# Side-chain recognition on a bacterial four-helix bundle

A histidine, the only one in its sequence, lies on a helical face of the target, a bacterial four-helix bundle protein. Around it, nonpolar side chains mingle with lysines and glutamates. The binder is a 70-residue minibinder.

Target sequence: MNYEELNVFKESHKFVLEIYKITETFPNEEKFRLVDQLIRASYSIPSNIAEGNSRNTTKDYINYLYNARGSANEIKYFLLLSKDLGYISMERYLELKTKIEDIIKMLNGLINSLKRKI

Starting binder: EVELSSEELLEFMEEFRREIAEEVGGLSPEELREFVDSEEFDRRFNRAFARFKRRLRREREEEEEEGEEQ

Predicted structure:
Amino acid sequence: MNYEELNVFKESHKFVLEIYKITETFPNEEKFRLVDQLIRASYSIPSNIAEGNSRNTTKDYINYLYNARGSANEIKYFLLLSKDLGYISMERYLELKTKIEDIIKMLNGLINSLKRKI
Amino acid sequence: EVELSSEELLEFMEEFRREIAEEVGGLSPEELREFVDSEEFDRRFNRAFARFKRRLRREREEEEEEGEEQ
Repeated sequence: MNYEELNVFKESHKFVLEIYKITETFPNEEKFRLVDQLIRASYSIPSNIAEGNSRNTTKDYINYLYNARGSANEIKYFLLLSKDLGYISMERYLELKTKIEDIIKMLNGLINSLKRKI
Repeated sequence: EVELSSEELLEFMEEFRREIAEEVGGLSPEELREFVDSEEFDRRFNRAFARFKRRLRREREEEEEEGEEQ
């Protein structure tokens, strides 16, 4: 795992920690609904980066990174929903949205770099 | 340099999570944000990762030695 790969992995892990923390305050009714969806989507990002990095072909690696990006986009919707339902503030929503958008940019950069190798 | 499998990388993630669990568990959401954005977090993450890779390299060398002693 090179420096760019480690950096996107590290930032995605930081994001997972934040999601675990903020969802502690969500209503219990959401535990197996919105909370579960947020946690699963957030964990999927570093999980797909790790799995992709261990693949034998660059094409397979790119496909795993597409999956990570898809999960990041799902999180954008779940964060908006969390804000609209009143579970997180507008300010907190904007902070988390910016972080996930930065992760998407990092994923896109890595994907584009890998595409130049095939 | 040591390449990690998916399982080894996830093992590192759990290990690091446990290492910082007491500190993270006591933080408010705002305090956690400040912690993960801090240079201290980055230094601890990088140090833990380097330590994990050194341990993994040593374990792989020991496995090779055991295989040769037959």

All structures here are computed, as is every verdict on whether a change helps, harms or leaves binding alone; nothing is measured. Each variant is compared with the parent sequence, the best design up to that point. Changes always refer to binder residues.

## 1. L4Y

L4Y, in the binder's opening loop, gives a better predicted binder and is kept. The starting design cannot be placed reliably on the target, whereas the variant docks with Y4 against target M1. A ring beside a methionine is a favorable pairing, but with no earlier pose to compare, its role is uncertain.

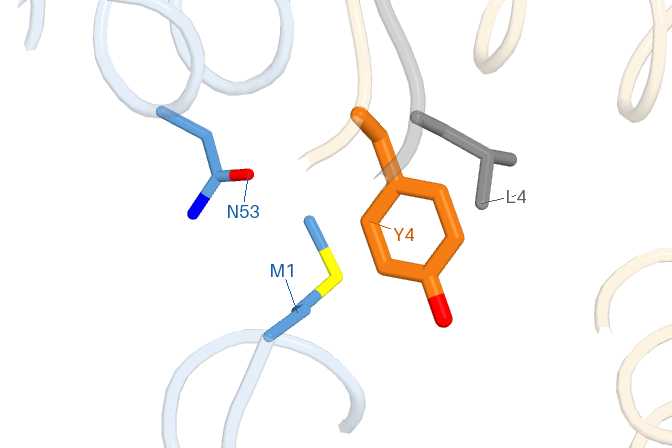
L4Y near target M1 and N53, with the old side chain gray, the new one orange and target residues blue. The close-ups each come from a single predicted structure, whose polar contacts are dashed; only those that persist from model to model count as bonds in the text.

## 2. G25R and N46D

With G25R in helix 1 and N46D in helix 3, the variant is a better predicted binder, and both changes carry forward. G25 only grazes target K21, while R25 makes a backbone hydrogen bond to it. N46 has no lasting partner, while D46 forms a salt bridge with target K10. Either change could account for the gain.

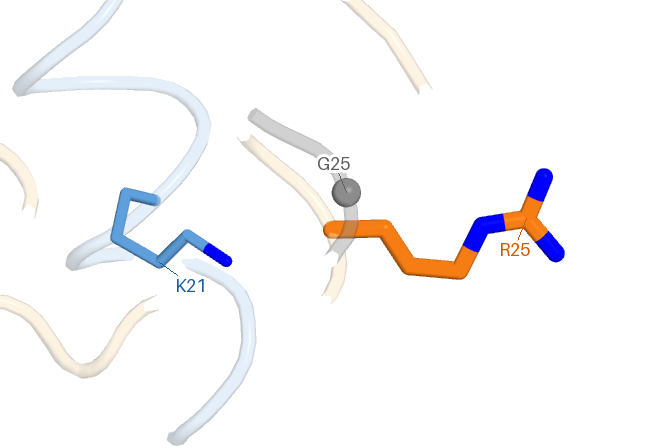
G25R beside target K21.

## 3. S6A and F45Y

S6A in helix 1 and F45Y in helix 3 yield a better predicted binder, which becomes the parent sequence. A6 still rests against target A50 and E51, though serine's hydrogen bond to E51 is gone. Y45 keeps phenylalanine's contact with target K10 and also touches and hydrogen-bonds to H13. The added hydroxyl plausibly helps, but it is not tested apart from S6A.

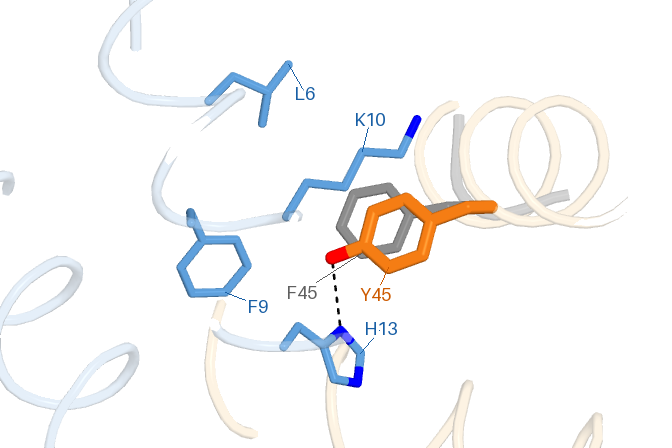
F45Y among target L6, F9, K10 and H13.

## 4. L9R

L9R, in helix 1, makes a far poorer predicted binder and is dropped. Arginine meets the same target residues as leucine, M1, F9 and A50, and adds a hydrogen bond to N53. Elsewhere, binder Y4 leaves M1 and binder E14 loses its hydrogen bond to target Y43. The new bond probably cannot repay the cost of bringing a charge into a nonpolar patch.

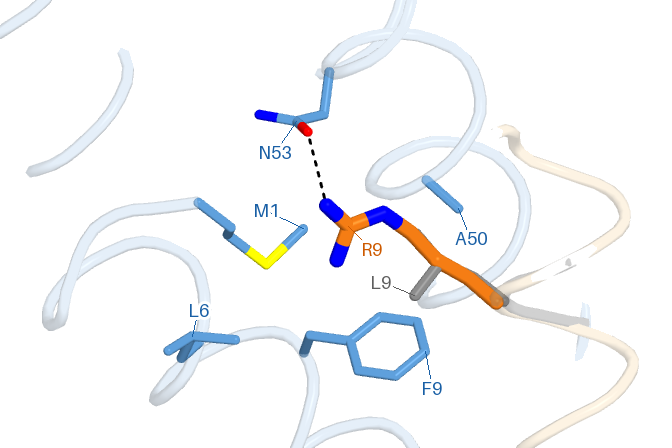
L9R with target M1, F9, A50 and N53.

## 5. R17A and L27M

Combining R17A in helix 1 with L27M in the following loop produces a comparable predicted binder, so the parent sequence stands. A17 gives up arginine's contact with target L17. M27 keeps leucine's backbone hydrogen bond to target K21, although binder R25 loses its own. The R17 contact seems dispensable, unless the changes offset each other.

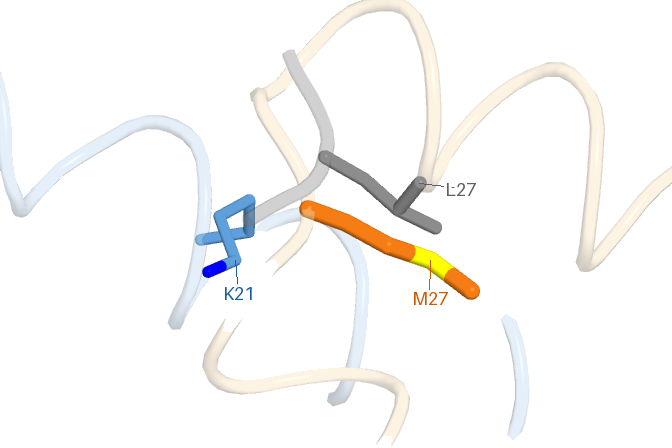
L27M next to target K21.

## 6. M13I and D37Q

The variant carrying M13I in helix 1 and D37Q in helix 2 is a much poorer predicted binder, and neither change is kept. Binder M13 lies among target F9, H13, Y43 and P46; the shorter, branched isoleucine misses Y43. D37 forms a salt bridge with target K99, which neutral glutamine merely brushes. Lost reach, lost charge or both may be responsible.

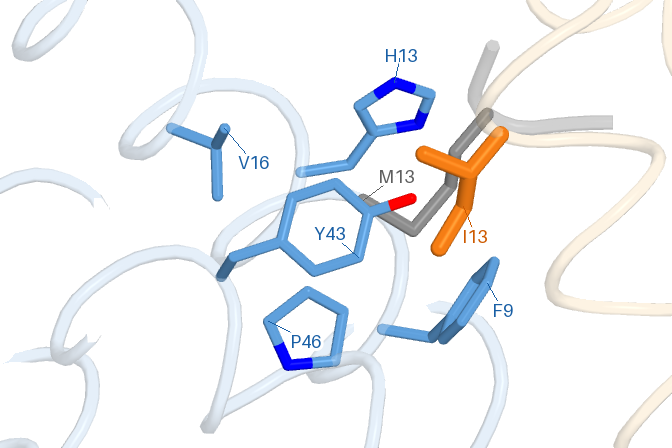
M13I among target F9, H13, V16, Y43 and P46.

## 7. M13T, P29L and R33Y

M13T, together with P29L and R33Y in helix 2, gives a far poorer predicted binder that is discarded. No reliable pose remains. In the parent sequence, M13 fills its aromatic-lined site, P29 sits against target K21 and I22, and R33 lies along target E18 and E95, forming a salt bridge with the latter. With all these positions altered, the cause cannot be singled out.

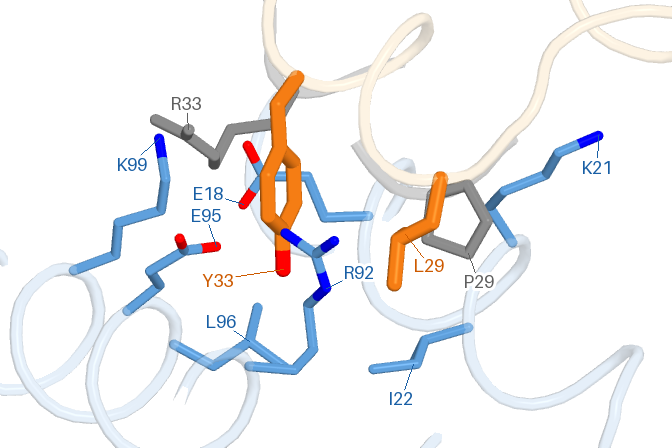
R33Y and P29L near target E18, K21, I22 and E95.

## 8. F16Q and R33Y

Pairing F16Q in helix 1 with R33Y makes a much poorer predicted binder, also set aside. The model cannot settle on a docking arrangement. Glutamine removes the ring that binder F16 lays against target H13, and tyrosine removes the charge facing E95. R33Y is common to this variant and the previous one, which makes it suspect, but its companions could explain both results.

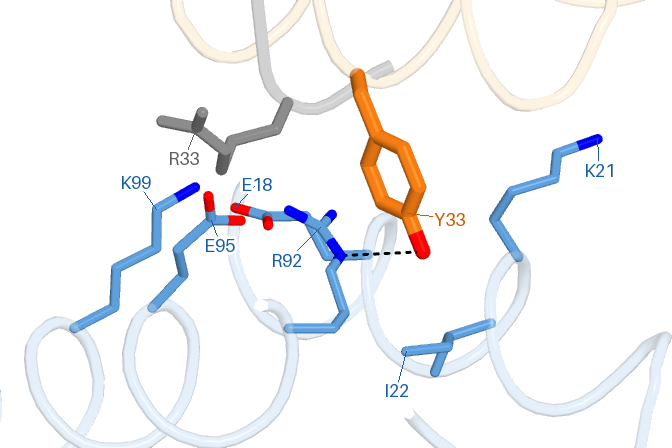
R33Y with target E18, R92, E95 and K99.

## 9. I20V and S28A

I20V in helix 1 and S28A in the adjoining loop result in a poorer predicted binder and are not retained. Valine, one carbon smaller, loses isoleucine's contact with target L17, while position 28 skims target K21 with either residue. Binder M13 gains a backbone hydrogen bond to target H13. The lost nonpolar contact is a plausible cause, though S28A may contribute.

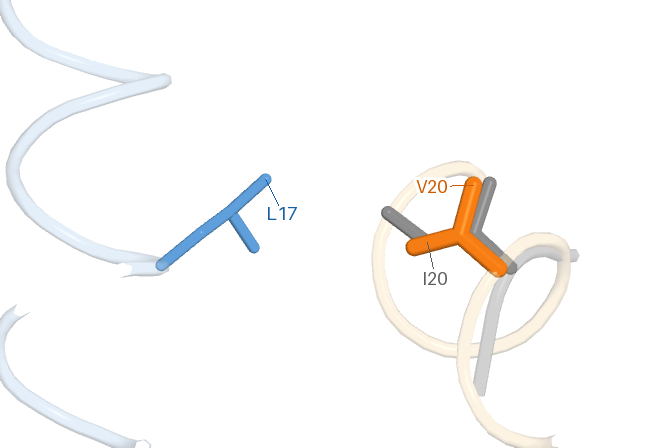
I20V facing target L17.

## 10. A6W and E30D

A far poorer predicted binder comes from A6W with E30D in helix 2, and the parent sequence stays. Tryptophan touches target S47 and E51 but loses A50, and binder L9 parts from M1, suggesting that the bulky ring displaces helix 1. Unlike the unengaged E30, D30 forms a salt bridge with target R92, but it also approaches the like charge of E95. Crowding and repulsion may both matter.

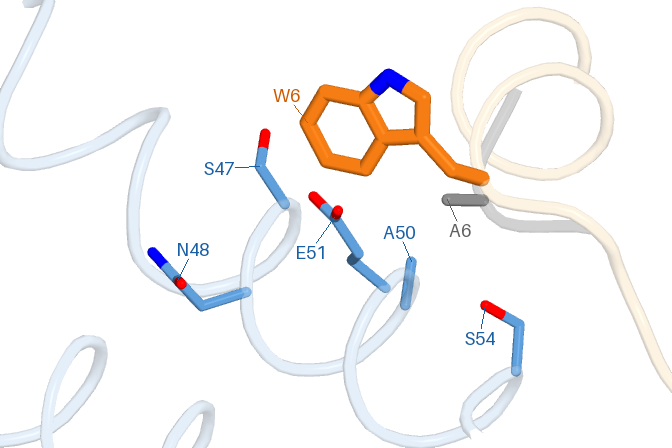
A6W near target S47, A50 and E51.

## 11. R25E and D46W

R25E with D46W is neither a better nor a poorer predicted binder to any clear degree, and it is not adopted. The backbone hydrogen bond from position 25 to target K21 survives charge reversal, as a main-chain interaction can. W46 trades the K10 salt bridge for contact with target L6 and K10, and binder D42 loses its bridge to K14. Both changed positions appear tolerant.

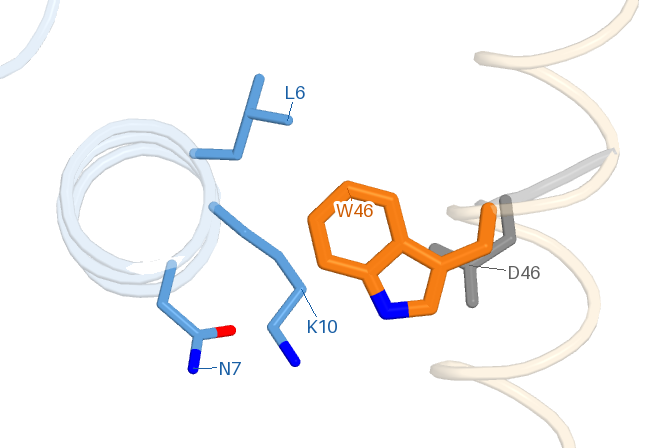
D46W beside target L6, N7 and K10.

## 12. L9N

On its own, L9N gives a much poorer predicted binder and is rejected. Asparagine still touches target F9 and A50 but not M1, and binder Y4 and A6 lose M1 and A50, respectively. Since both a long charged residue and a short polar one fare badly here, leucine's nonpolar character is probably what suits the patch.

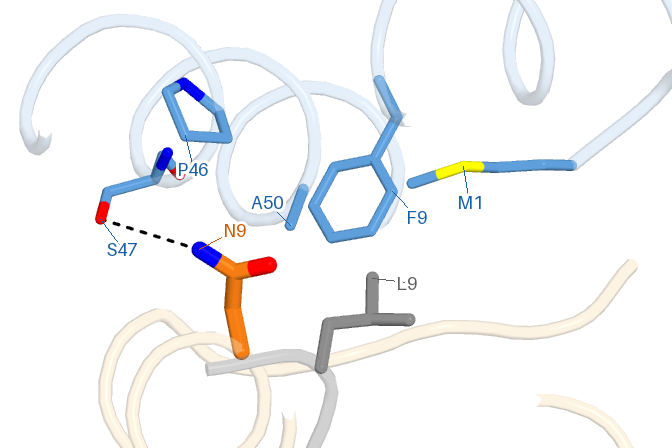
L9N with target M1, F9 and A50.

## 13. L27M and R33Q

L27M and R33Q together make a better predicted binder and enter the parent sequence. M27 preserves the backbone hydrogen bond to target K21, while R25's disappears. Q33 stays against target E18 and exchanges the E95 salt bridge for a hydrogen bond to R92. A neutral polar group may suit this mix of charges. L27M brought no clear gain in variant 5, which hints at R33Q without isolating it.

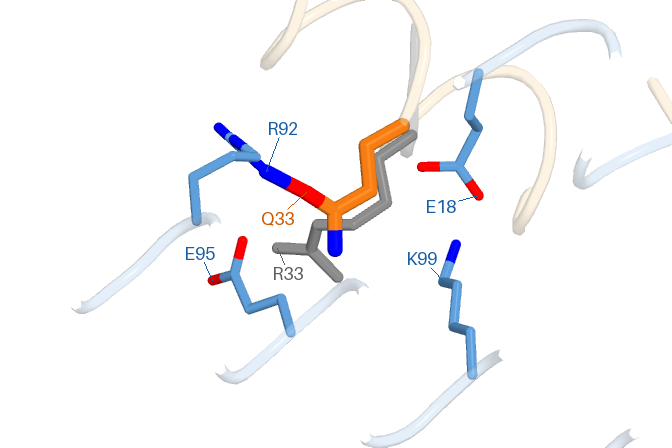
R33Q among target E18, R92, E95 and K99.

## 14. R17T

The single change R17T produces a better predicted binder and is kept. Where arginine leans on target L17, threonine hydrogen-bonds to target H13. Along the same helix, binder M13 now reaches target V16, and binder L10 shifts from Y43 to A50. Alanine brought no clear gain in variant 5, so the hydroxyl, rather than smaller size alone, is the likely benefit.

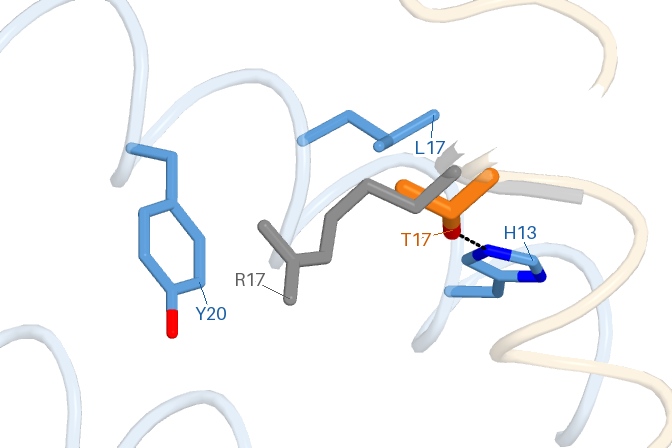
R17T near target H13, L17 and Y20.

## 15. F41L

F41L, in helix 3, is a poorer predicted binder and goes no further. Phenylalanine spans target K14 and L17, whereas leucine touches only K14, and binder M13 loses target V16. Both side chains are nonpolar, so the ring's breadth and reach probably make the difference.

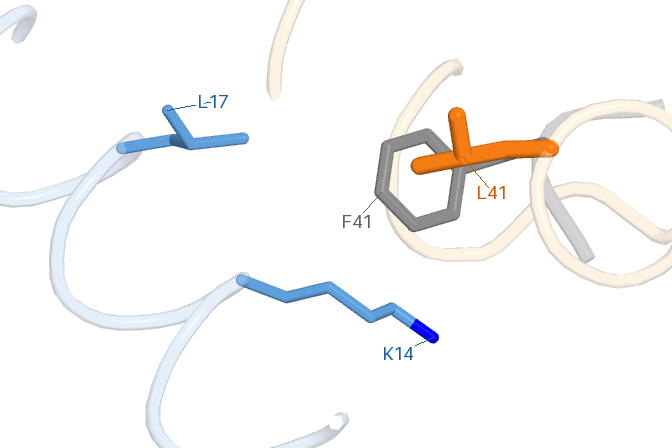
F41L against target K14 and L17.

## 16. E30K, D42G and Y45E

E30K, with D42G and Y45E in helix 3, leaves a far poorer predicted binder, and none is carried forward. The variant has no dependable placement. E30 had no regular partner, but D42 formed salt bridges with target K10 and K14, and Y45 engaged K10 and H13. Losing these neighboring anchors is a likely cause, and glycine may also loosen the helix.

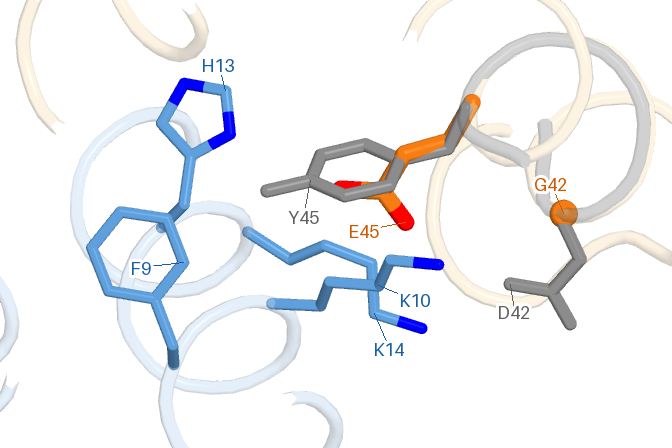
Y45E and D42G near target F9, K10, H13 and K14.

## 17. Y4L, Q33H and D46I

Y4L, Q33H and D46I give a better predicted binder, which replaces the parent sequence. Q33, by now hydrogen-bonded to target E95, yields to a histidine that hydrogen-bonds to E18 and nestles against E18, E95 and K99. The restored L4 leaves target M1 and only grazes S54, and I46 gives up the K10 salt bridge. The histidine's broader fit may explain the gain, though it is not isolated. Y4 and D46 prove dispensable in this setting.

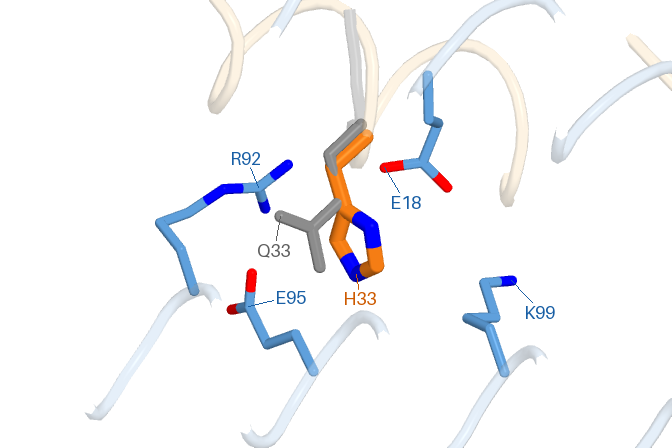
Q33H among target E18, R92, E95 and K99.

## 18. Y45D

Y45D alone makes a far poorer predicted binder and is discarded. Tyrosine contacts target K10 and H13 and hydrogen-bonds to the histidine; with aspartate, no trustworthy pose emerges. Phenylalanine supported a docked complex earlier, while neither variant with an acid here does. The ring therefore seems to matter more than a possible charge pair with K10.

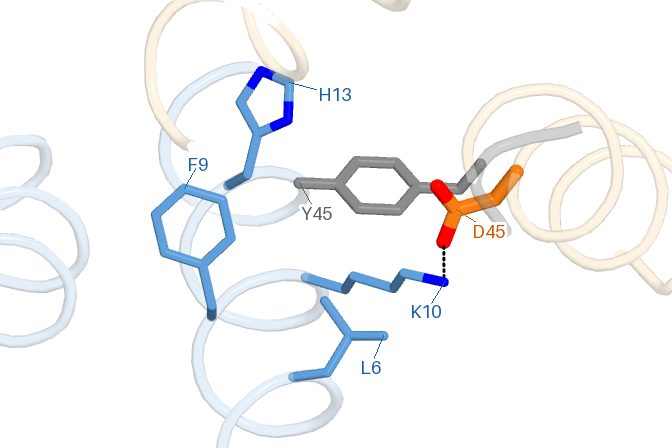
Y45D with target L6, F9, K10 and H13.

## What the target favors

Variant 17 is the best overall, a far better predicted binder than the start, with a confidently modelled interface. Its net changes are S6A, R17T, G25R, L27M, R33H, F45Y and N46I.

Final binder: EVELSAEELLEFMEEFTREIAEEVRGMSPEELHEFVDSEEFDRRYIRAFARFKRRLRREREEEEEEGEEQ

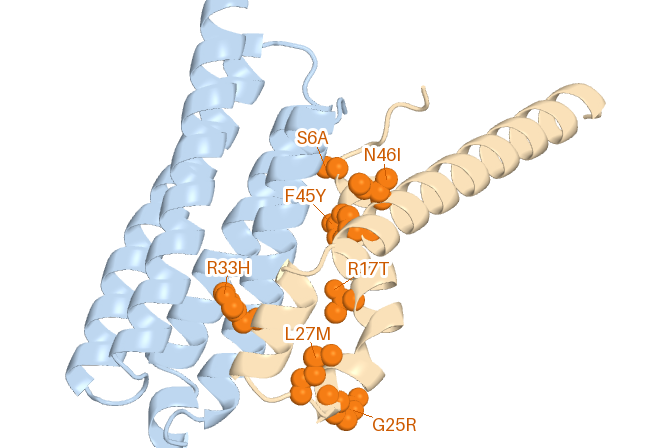
The final complex, with the target pale blue, the binder pale orange and side chains that differ from the start as orange spheres.

The predictions favor surrounding target H13 with rings and hydroxyls: binder F16, T17 and Y45. They also favor nonpolar L9 against target M1 and A50, and an aromatic F41 across target K14 and L17. Evidence from combined changes supports a small residue at binder position 6, the long, flexible M13, and I20 over valine.

Further out, the preferred model pairs binder D42 with target K10 and K14, and D37 with K99, while a compact polar H33 sits by target E18 and E95. Binder P29 and L32 cover the area around target K21, which also engages the backbone of V24 and M27. Positions 4, 25 and 46 appear permissive.

The changes to avoid, by these predictions, are polar or charged residues at position 9, an acid at 45 and a smaller side chain at 41. Bulk at 6, a shorter residue at 13 and tyrosine at 33 are also doubtful, though each appears only alongside other changes.